The binder, an antibody Fv, covers a patch of signal peptidase I from Cyanophyceae made mostly of loops and short helical stretches, where aromatic side chains lie among polar ones. All structures and outcomes here are computed rather than measured, so any effect on binding may be mistaken.

The target sequence, possibly one domain of the protein, is: MLNKTRIFGGAVSGLFGLFWVNTSLAITCDRTNFESRYLVSGSMLPTLQIDDRVIIDKLIYRSTKPKRGDIILFNPTPALEQQNFKDPFIHRVIGLPGERIQVKKGKVFINRKPLTENYLSEPPKYNWGPIKIPANSYAVLGDNRNNSYDSHYWGFLPRNLIIGKAISIWFPPERKRSLINSPLPNCPLF

The starting heavy and light chains are: VH: EVQLVESGGGLVQPGGSLRLSCAASGFTLGNYLIHWVRQAPGKGLEWVAKIKAAYRTTYYADSVKGRFTISADTSKNTAYLQMNSLRAEDTAVYYCSRDEILGLLLVMAYWGQGTLVTVSS VL: DIQMTQSPSSLSASVGDRVTITCRASQDIRYKLAWYQQKPGKAPKLLIYSASTLQSGVPSRFSGSRSGTDFTLTISSLQPEDFATYYCQQAYNLRIATFGQGTKVEIK

The two are predicted to dock like this:
């Protein structure tokens, strides 16, 4: 059973009719460990485009920890909920628990060492920190560095709000590709 | 009650320096984006800089980058604009404002009364 | 960068007139636009956000609308206290705020 729900962009329109499925099915993997999400935000440009549909792996972080460079789906923090953000966000993990993060002179510095970021189309045009990332929390930034409502505005993301890892773009067909360096999970229903 | 009060404006010669203050009351300054917006005599509004003090996040307009520094002292609930290498075109009323999320927008709902900076020989 | 172009730069009107001010964005900014009123010697005051939503305490004679990249502020029946300069501001770009050049509404 694939869960096709819209994410990001305000109105959750309640996609009732999408349970008609596809159906159906000899199931060789547990589809409840994965979901498809539809992008309505430009915060991950150029990596994720508006209207991309991405597969989220909800199982990977039950046995592993988020790594630098992972693209993750996460629920709003309590502070973001107070600002009336109710839908999940999708950003890249840039800072790990306990690290010192700073943005200056167009670069991210982790523990005073510059981070190479080949996925950016332009460098950050802001300063941030230096600041230490709390235990069990992450710094997340959009790839559209200069137009992303992310950690440099609202702070750090607690581990428990992370839903899963974005692993592939599956639609539109011309943008179909893996977002990870390892083989995609063997789930033939994708 | 949310209030913002600017101070530190005055007359200064070209090449000189001034430090503006934005004293905040009725809210914790570090939890909000604080802007400086200026208005030259008879002209429109021009955004200058912003800060989120809790995370030391700053942005600058290209016209002031390298000359102006925005900062904050959260223990005094006050933001600052250090203006160096001042030019005649920096002559303006300088406002501070608090950014606010209204309808999922970042907009300036609260403004101070402004402080005048005159850069003249 | 997003540019905001207001028109007209000024207008003269009488109390009771319907006044329309327009603001054009150089690119699609969706509904992420605010309108401000500024009286001489005073700070700007937020009137409208999200293109059409009135800020608390703003009289219902003010309204905003959007058609593509064109935004309109309307004052349905101009009052003496409405003689001011009006600015639009894009709120689409999170890095910088961009204001239109302003529209001065003067008494005829």
């Amino acid at each position: 059973m694939l869960n096709k729900t819209r994410i990001f962009g305000g109105a959750v329109s309640g996609l009732f009719g999408l349970f008609w499925v596809n159906t159906s099915l000899a199931i060789t993997c547990d589809r409840t460990n994965f979901e498809s999400r539809y992008l309505v935000s430009g915060s991950m440009l150029p990596t994720l485009q508006i209207d991309d549909r991405v597969i989220i792996d909800k199982l990977i972080y039950r046995s592993t920890k988020p790594k630098r460079g992972d693209i993750i789906l996460f629920n709003p923090t309590p502070a973001l909920e107070q600002q009336n953000f109710k839908d999940p966000f999708i950003h890249r993990v840039i800072g790990l628990p306990g690290e010192r993060i700073q943005v200056k002179k167009g670069k991210v510095f982790i523990n005073r060492k510059p981070l190479t970021e080949n996925y950016l189309s332009e460098p950050p045009k802001y300063n941030w920190g230096p600041i230490k990332i709390p235990a069990n929390s992450y710094a997340v930034l959009g790839d559209n560095r200069n137009n992303s409502y992310d950690s440099h505005y609202w702070g750090f993301l607690p581990r428990n709000l992370i839903i899963g890892k974005a692993i592939s773009i599956w639609f539109p067909p011309e943008r179909k590709r893996s977002l990870i360096n390892s083989p995609l999970p063997n789930c033939p229903l994708f | 009650e949310v209030q913002l009060v600017e101070s530190g404006g005055g007359l200064v010669q070209p090449g000189g320096s001034l430090r503006l203050s934005c004293a905040a009351s009725g809210f914790t300054l570090g939890n909000y984006l604080i802007h400086w917006v200026r208005q030259a005599p008879g002209k429109g509004l021009e955004w200058v800089a912003k800060i989120k003090a809790a995370y030391r996040t700053t942005y600058y307009a290209d016209s002031v980058k390298g000359r102006f520094t925005i900062s904050a002292d959260t223990s005094k609930n006050t933001a600052y604009l250090q203006m160096n290498s001042l030019r005649a075109e920096d002559t303006a009323v300088y406002y501070c404002s608090r950014d606010e999320i209204l309808g999922l927008l970042l907009v300036m709902a609260y403004w101070g009364q402004g402080t005048l900076v005159t850069v003249s020989s | 960068d997003i540019q905001m172009t207001q028109s007209p730069s000024s207008l003269s009107a009488s109390v009771g007139d319907r006044v329309t001010i327009t603001c054009r964005a150089s690119q699609d900014i969706r509904y992420k636009l605010a309108w401000y009123q500024q009286k001489p010697g005073k700070a700007p005051k937020l009137l409208i956000y999200s293109a059409s939503t009135l800020q608390s305490g703003v009289p219902s004679r003010f309204s905003g609308s959007r058609s593509g990249t064109d935004f309109t502020l309307t004052i349905s029946s101009l009052q003496p206290e409405d003689f001011a300069t009006y600015y639009c501001q894009q709120a689409y770009n999170l890095r910088i705020a961009t204001f239109g050049q302003g529209t001065k509404v003067e008494i005829k």

Residues are numbered sequentially along each chain, without an antibody numbering scheme. Binder residues are marked heavy or light. Each design is made from and compared with the reference, the best design so far, which at first is the starting Fv.

What happens with heavy T58S/I101L together with light L94I? The modelled interaction gets weaker, and the reference stays. In the reference, heavy T58 in CDR-H2 hydrogen-bonds to target N127, and heavy I101 in CDR-H3 rests against target Q83, F85 and Y149. Light L94 in CDR-L3 lies along target N147, S148, Y149 and Y153, with backbone hydrogen bonds to N147 and Y153. The new design cannot be placed reliably on the target. Each change is conservative but alters branching at a contact site, and their effects cannot be separated.

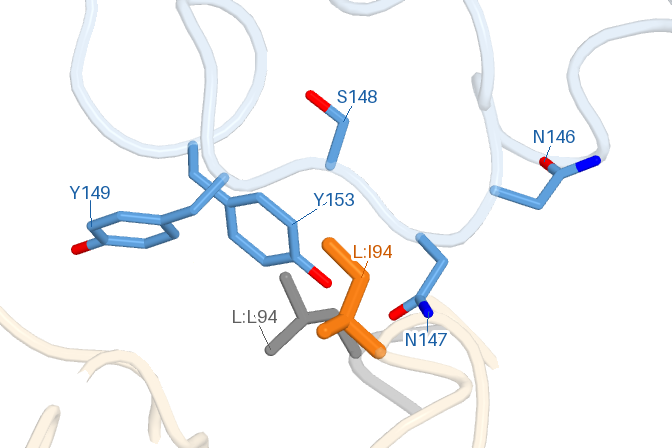
Light L94I beside target N147, S148, Y149 and Y153, with the old side chain in gray, the new one in orange and the target's residues in blue. Throughout, dashed lines are the polar contacts of just the one model drawn; the description keeps to bonds found in a majority of the models.

How does light L94F fare alone? It is predicted to be damaging and is dropped. Phenylalanine keeps the hydrophobic character of the leucine that lies against target Y149 and Y153, but replaces its branched end with a flat ring. No dependable binding pose emerges, so there are no new contacts to explain the loss.

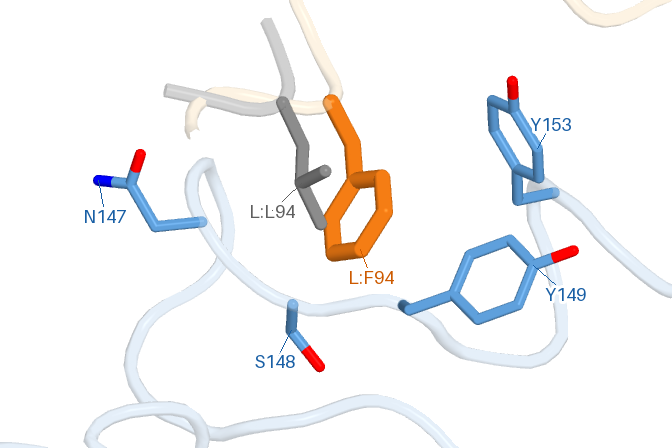
Light L94F with target N147, S148, Y149 and Y153.

What comes of pairing heavy L102P with light N93Q? The predicted effect is strongly positive, and this design becomes the reference. Heavy L102 in CDR-H3 has no lasting target contact, while the proline grazes target Q83. Light N93 in CDR-L3 brushes target N146 and N147, and the glutamine gives up that touch. Nearby, heavy G103 gains a backbone-to-backbone hydrogen bond with target Q83, and heavy I101 leaves target F85. Proline restricts the backbone and may settle CDR-H3 into a useful shape, though neither change is tested alone.

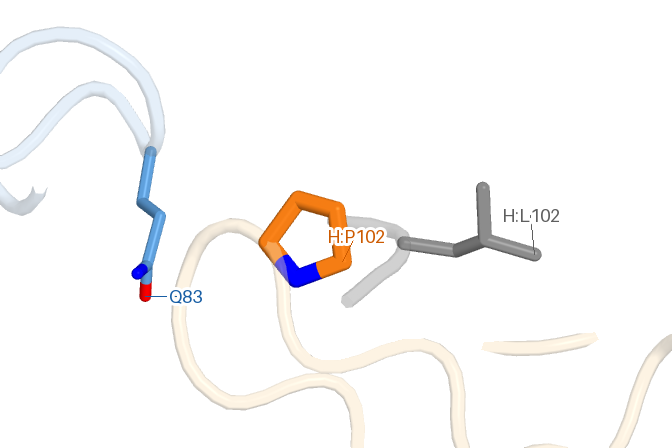
Heavy L102P near target Q83, with the old binder laid onto the new pose.

What does heavy L106F do? The modelled interaction gets stronger, and the change is kept. In the current reference this CDR-H3 leucine makes no consistent contact, whereas phenylalanine lies against both target Y149 and Y153. A broad ring is a natural partner for tyrosines, which probably accounts for the gain. Heavy Y59 also picks up contact with target K125, while the bond between heavy G103 and target Q83 disappears.

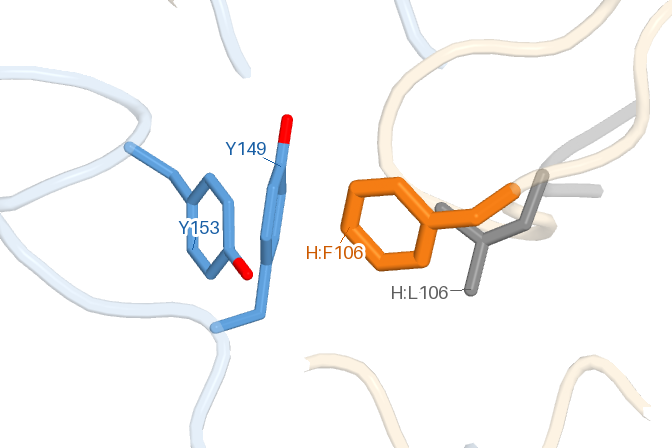
Heavy L106F with target Y149 and Y153.

How does the interface respond to heavy G103M? The predicted effect is strongly negative, so glycine stays. This CDR-H3 glycine only skims target Y149, and methionine only skims target N84, while heavy Y59 loses its contact with target K125. These small shifts hardly explain so large a loss. Glycine can adopt backbone angles that other residues find costly, and the loop may need that freedom next to heavy P102.

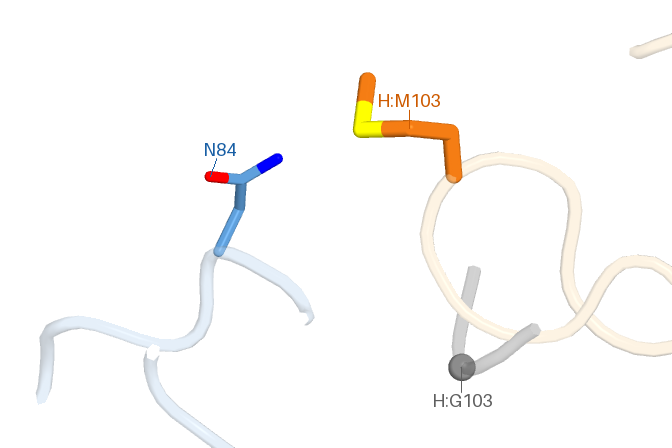
Heavy G103M near target N84, with the old binder laid onto the new pose.

What follows from heavy Y55R/P102T with light L94F? The modelled interaction gets much weaker, and none of the changes is kept. Heavy Y55 in CDR-H2 lies against target Y153, W154 and G155. Its side chain hydrogen-bonds to the backbone of target W154, and its own backbone bonds to target W128 and G129. Arginine replaces that ring with a flexible, charged chain, threonine removes the proline's constraint, and light L94F has already fared poorly on an earlier reference. The design has no trustworthy pose, and any of the changes could contribute.

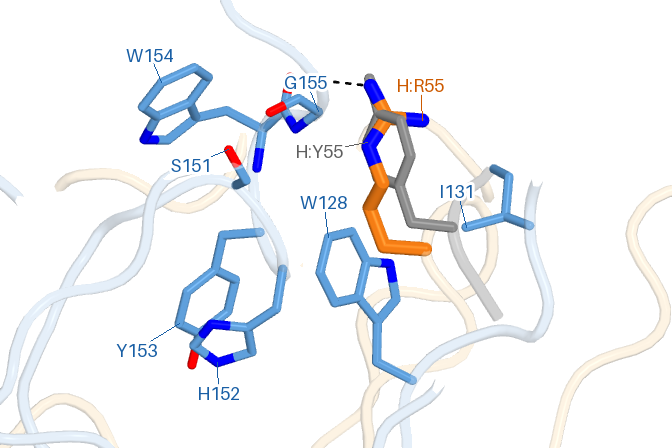
Heavy Y55R among target W128, H152, Y153, W154 and G155.

What about heavy Y55D/Y59V with light R95P? This set is predicted to be severely damaging, and the reference is unchanged. Besides the ring of heavy Y55, it removes that of heavy Y59, which contacts target K125, Y126, H152 and Y153 and hydrogen-bonds to H152 and Y153. Light R95 in CDR-L3 lies against target K125 and N146. Proline removes its positive charge from beside the lysine, but also constrains the backbone. The binder's position becomes uncertain, plausibly because aspartate and valine are too short to replace the tyrosines, though no single change can be blamed.

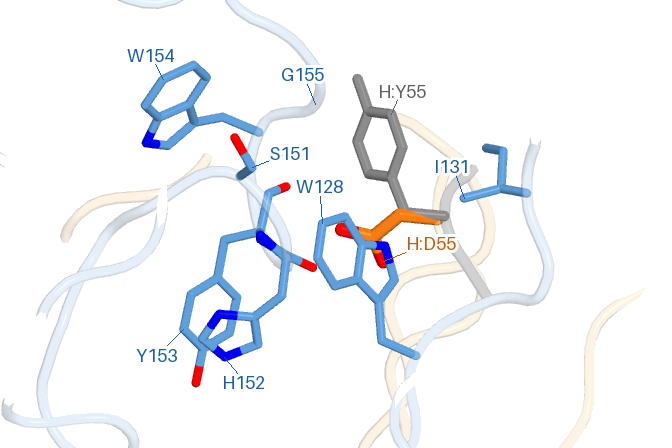
Heavy Y55D among target W128, H152, Y153, W154 and G155, with the variant laid onto the earlier design's pose.

How do heavy G30S and light Y31K/I96M perform together? They are predicted to be advantageous, and all are carried forward. The positions lie in CDR-H1, CDR-L1 and CDR-L3, respectively, and none holds a persistent target contact before or after. Elsewhere, heavy Y59 loses its contact with target K125. The contacts do not explain the gain, which may be an indirect effect on loop shape.

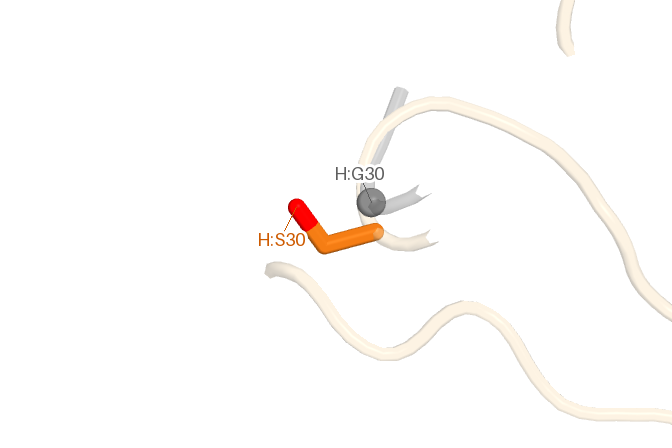
Heavy G30S, with no target residue close enough to be drawn.

What is the result of heavy T57S/P102I with light R95Y? The modelled interaction weakens sharply, and the design is set aside. Serine at heavy 57 in CDR-H2 keeps the hydrogen bond to the backbone of target H152 but, lacking threonine's methyl group, no longer nestles against that residue. Isoleucine at heavy 102 loses the proline's faint touch on target Q83. Tyrosine at light 95 still meets target K125 and N146 and removes the like-charge pairing, but the backbone hydrogen bond that the arginine now makes with target N146 is gone. Any benefit from relieving repulsion appears to be outweighed in this combination.

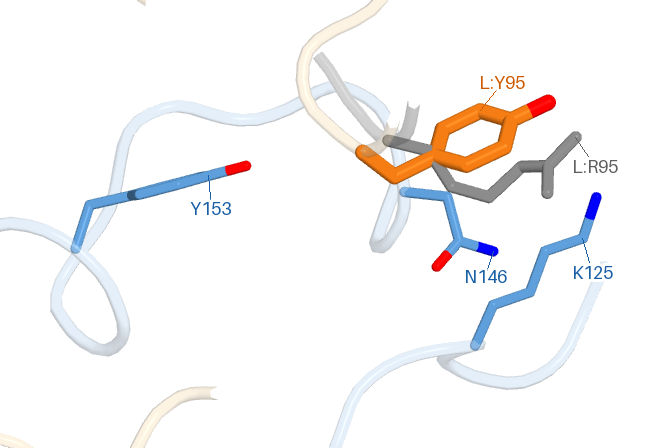
Light R95Y with target K125, N146 and Y153.

What does heavy A54E bring? It is predicted to be tolerated, with no real gain or loss, so the reference keeps alanine. Both residues merely graze target I131. This CDR-H2 position seems to sit at the rim of the interface, where a longer, charged side chain finds room but no partner.

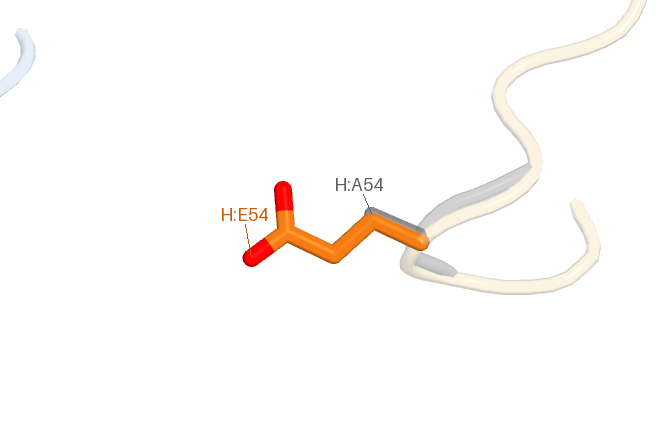
Heavy A54E, with no target residue close enough to be drawn.

Where does heavy L104K lead? The predicted effect is positive, and this design is the new reference. Neither leucine nor lysine holds a steady target contact here, but their CDR-H3 neighbours gain some. Heavy E100 forms a backbone hydrogen bond to target Q83 and a side-chain hydrogen bond to target Y149, and heavy L105 settles against target Q83. Lysine is more at home in water than leucine, so it may favor a loop arrangement that presents these neighbours to the target.

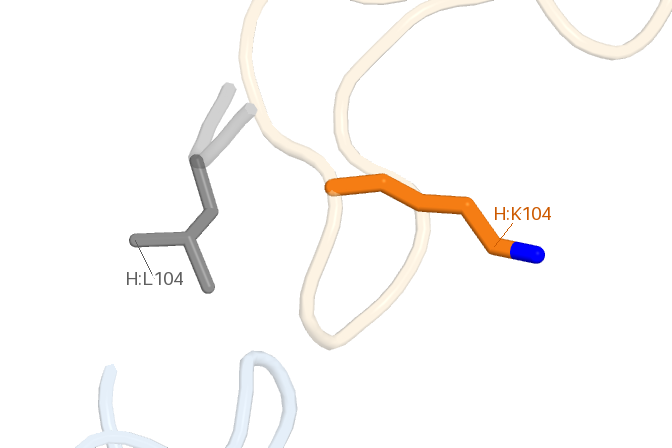
Heavy L104K, with the old binder laid onto the new pose and no target residue close enough to be drawn.

What happens next door, with heavy L105S? The modelled interaction gets weaker, so leucine is retained. It lies against target Q83, F85 and Y149, while the small, polar serine keeps none of these contacts. Heavy E100 also loses its bonds to target Q83 and Y149, although heavy I101 moves against Q83. The leucine probably both covers this partly aromatic patch and steadies the loop.

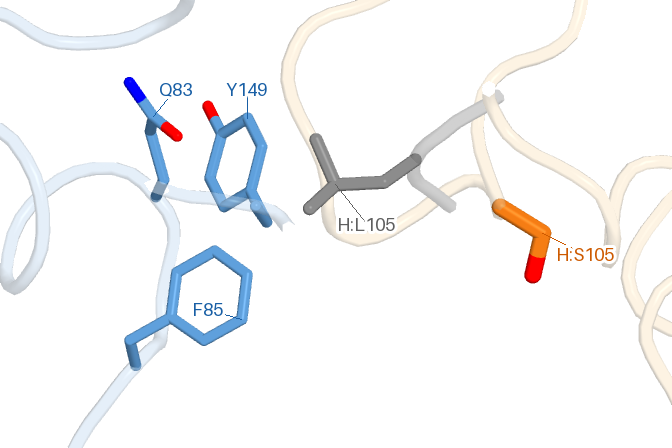
Heavy L105S with target Q83, F85 and Y149.

How does light L94Y compare? The modelled interaction is essentially unchanged, and leucine stays. Tyrosine preserves the backbone hydrogen bond to target N147 and the contacts with target N147, S148 and Y149, while heavy L105 loses touch with target Q83. A ring can evidently fit here, so bulk alone does not explain the earlier result with phenylalanine. The hydroxyl could matter, but so could the changes the reference has gained since then.

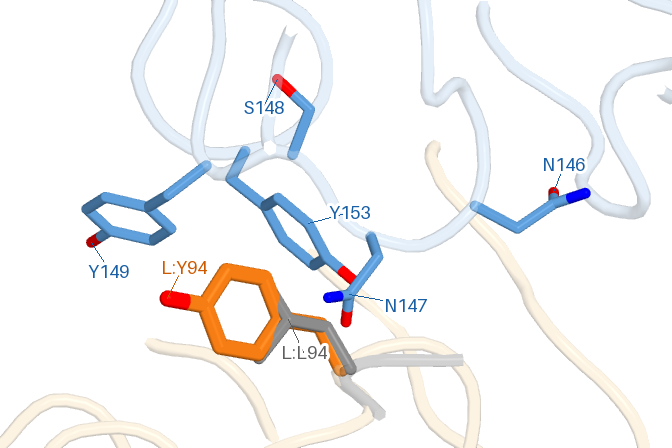
Light L94Y with target N146, N147, S148, Y149 and Y153.

What do heavy A54Y/Y55S do as a pair? Their predicted effect is strongly negative, and both are discarded. They shift the tyrosine one place along CDR-H2, to the position that only skims target I131, and leave serine where the ring met target Y153, W154 and G155. No reliable pose is found. The likeliest reading is that a neighbouring ring cannot stand in for heavy Y55, although the added bulk at heavy 54 could also be at fault.

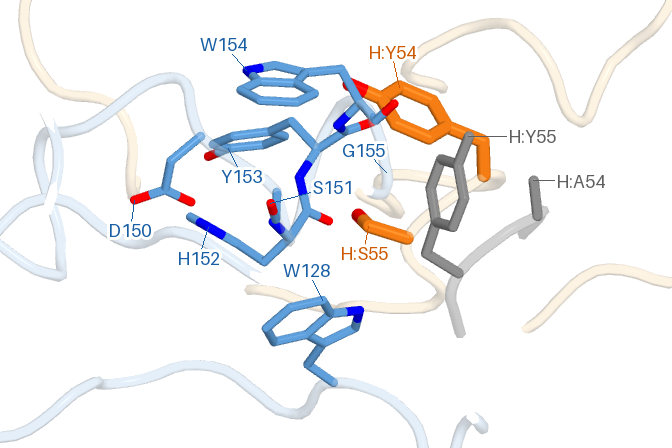
Heavy A54Y/Y55S near target W128, H152, Y153, W154 and G155, with the variant laid onto the earlier design's pose.

What is the effect of heavy P102W? It is predicted to be highly damaging, and proline remains. The proline now sits against target Q83, whereas tryptophan meets target Q82 instead. Heavy E100 loses its bonds to target Q83 and Y149, and heavy Y59 loses its bond to target Y153. New contacts of heavy I101 with target Q83 and of light L94 with target Y153 apparently do not compensate. Since leucine, threonine and isoleucine here also belong to poorer designs, proline's hold on the loop's shape is a plausible common explanation.

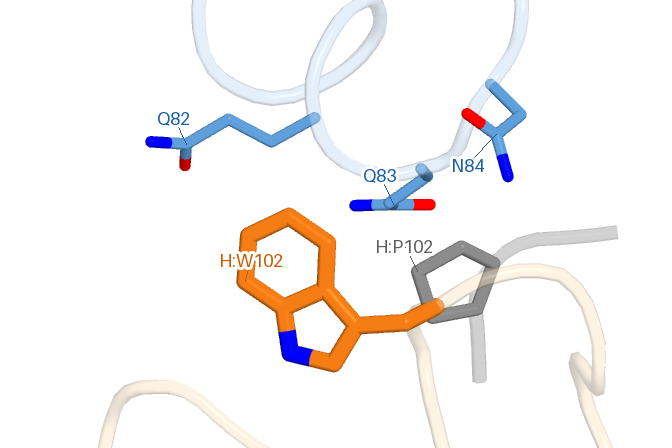
Heavy P102W with target Q82, Q83 and N84.

The best design overall carries heavy G30S/L102P/L104K/L106F and light Y31K/N93Q/I96M. It has a confidently modelled interface and is predicted to bind much better than the starting Fv.

Its sequences are: VH: EVQLVESGGGLVQPGGSLRLSCAASGFTLSNYLIHWVRQAPGKGLEWVAKIKAAYRTTYYADSVKGRFTISADTSKNTAYLQMNSLRAEDTAVYYCSRDEIPGKLFVMAYWGQGTLVTVSS VL: DIQMTQSPSSLSASVGDRVTITCRASQDIRKKLAWYQQKPGKAPKLLIYSASTLQSGVPSRFSGSRSGTDFTLTISSLQPEDFATYYCQQAYQLRMATFGQGTKVEIK

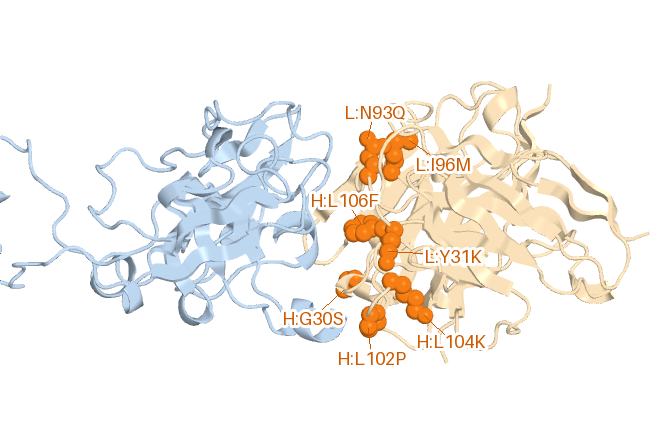
The whole final complex, with the target in pale blue, the binder in pale orange and the side chains that differ from the start as orange spheres.

The predictions favor a binder that surrounds target Y153 and Y149 with aromatic and hydrophobic side chains while hydrogen-bonding to the adjoining loops. Heavy L33, K50 and K52 engage target Y153, and heavy Y55 through Y59 follow target N127 to P130 and H152 to G155. Tyrosines at heavy 55 and 59 and threonines at heavy 57 and 58 are best kept, although they are only ever changed in combinations. CDR-H3 does best with proline at heavy 102, glycine at 103, lysine at 104, a hydrophobic leucine at 105 and an aromatic ring at 106, leaving heavy E100 placed to bond with target Q83 and Y149. Light 94 takes leucine or tyrosine against target N147 to Y149, and light R95 is worth keeping despite the nearby target K125. The predictions argue against removing the CDR-H2 tyrosines, adding bulk at heavy 102 or 103, or putting a small polar residue at heavy 105.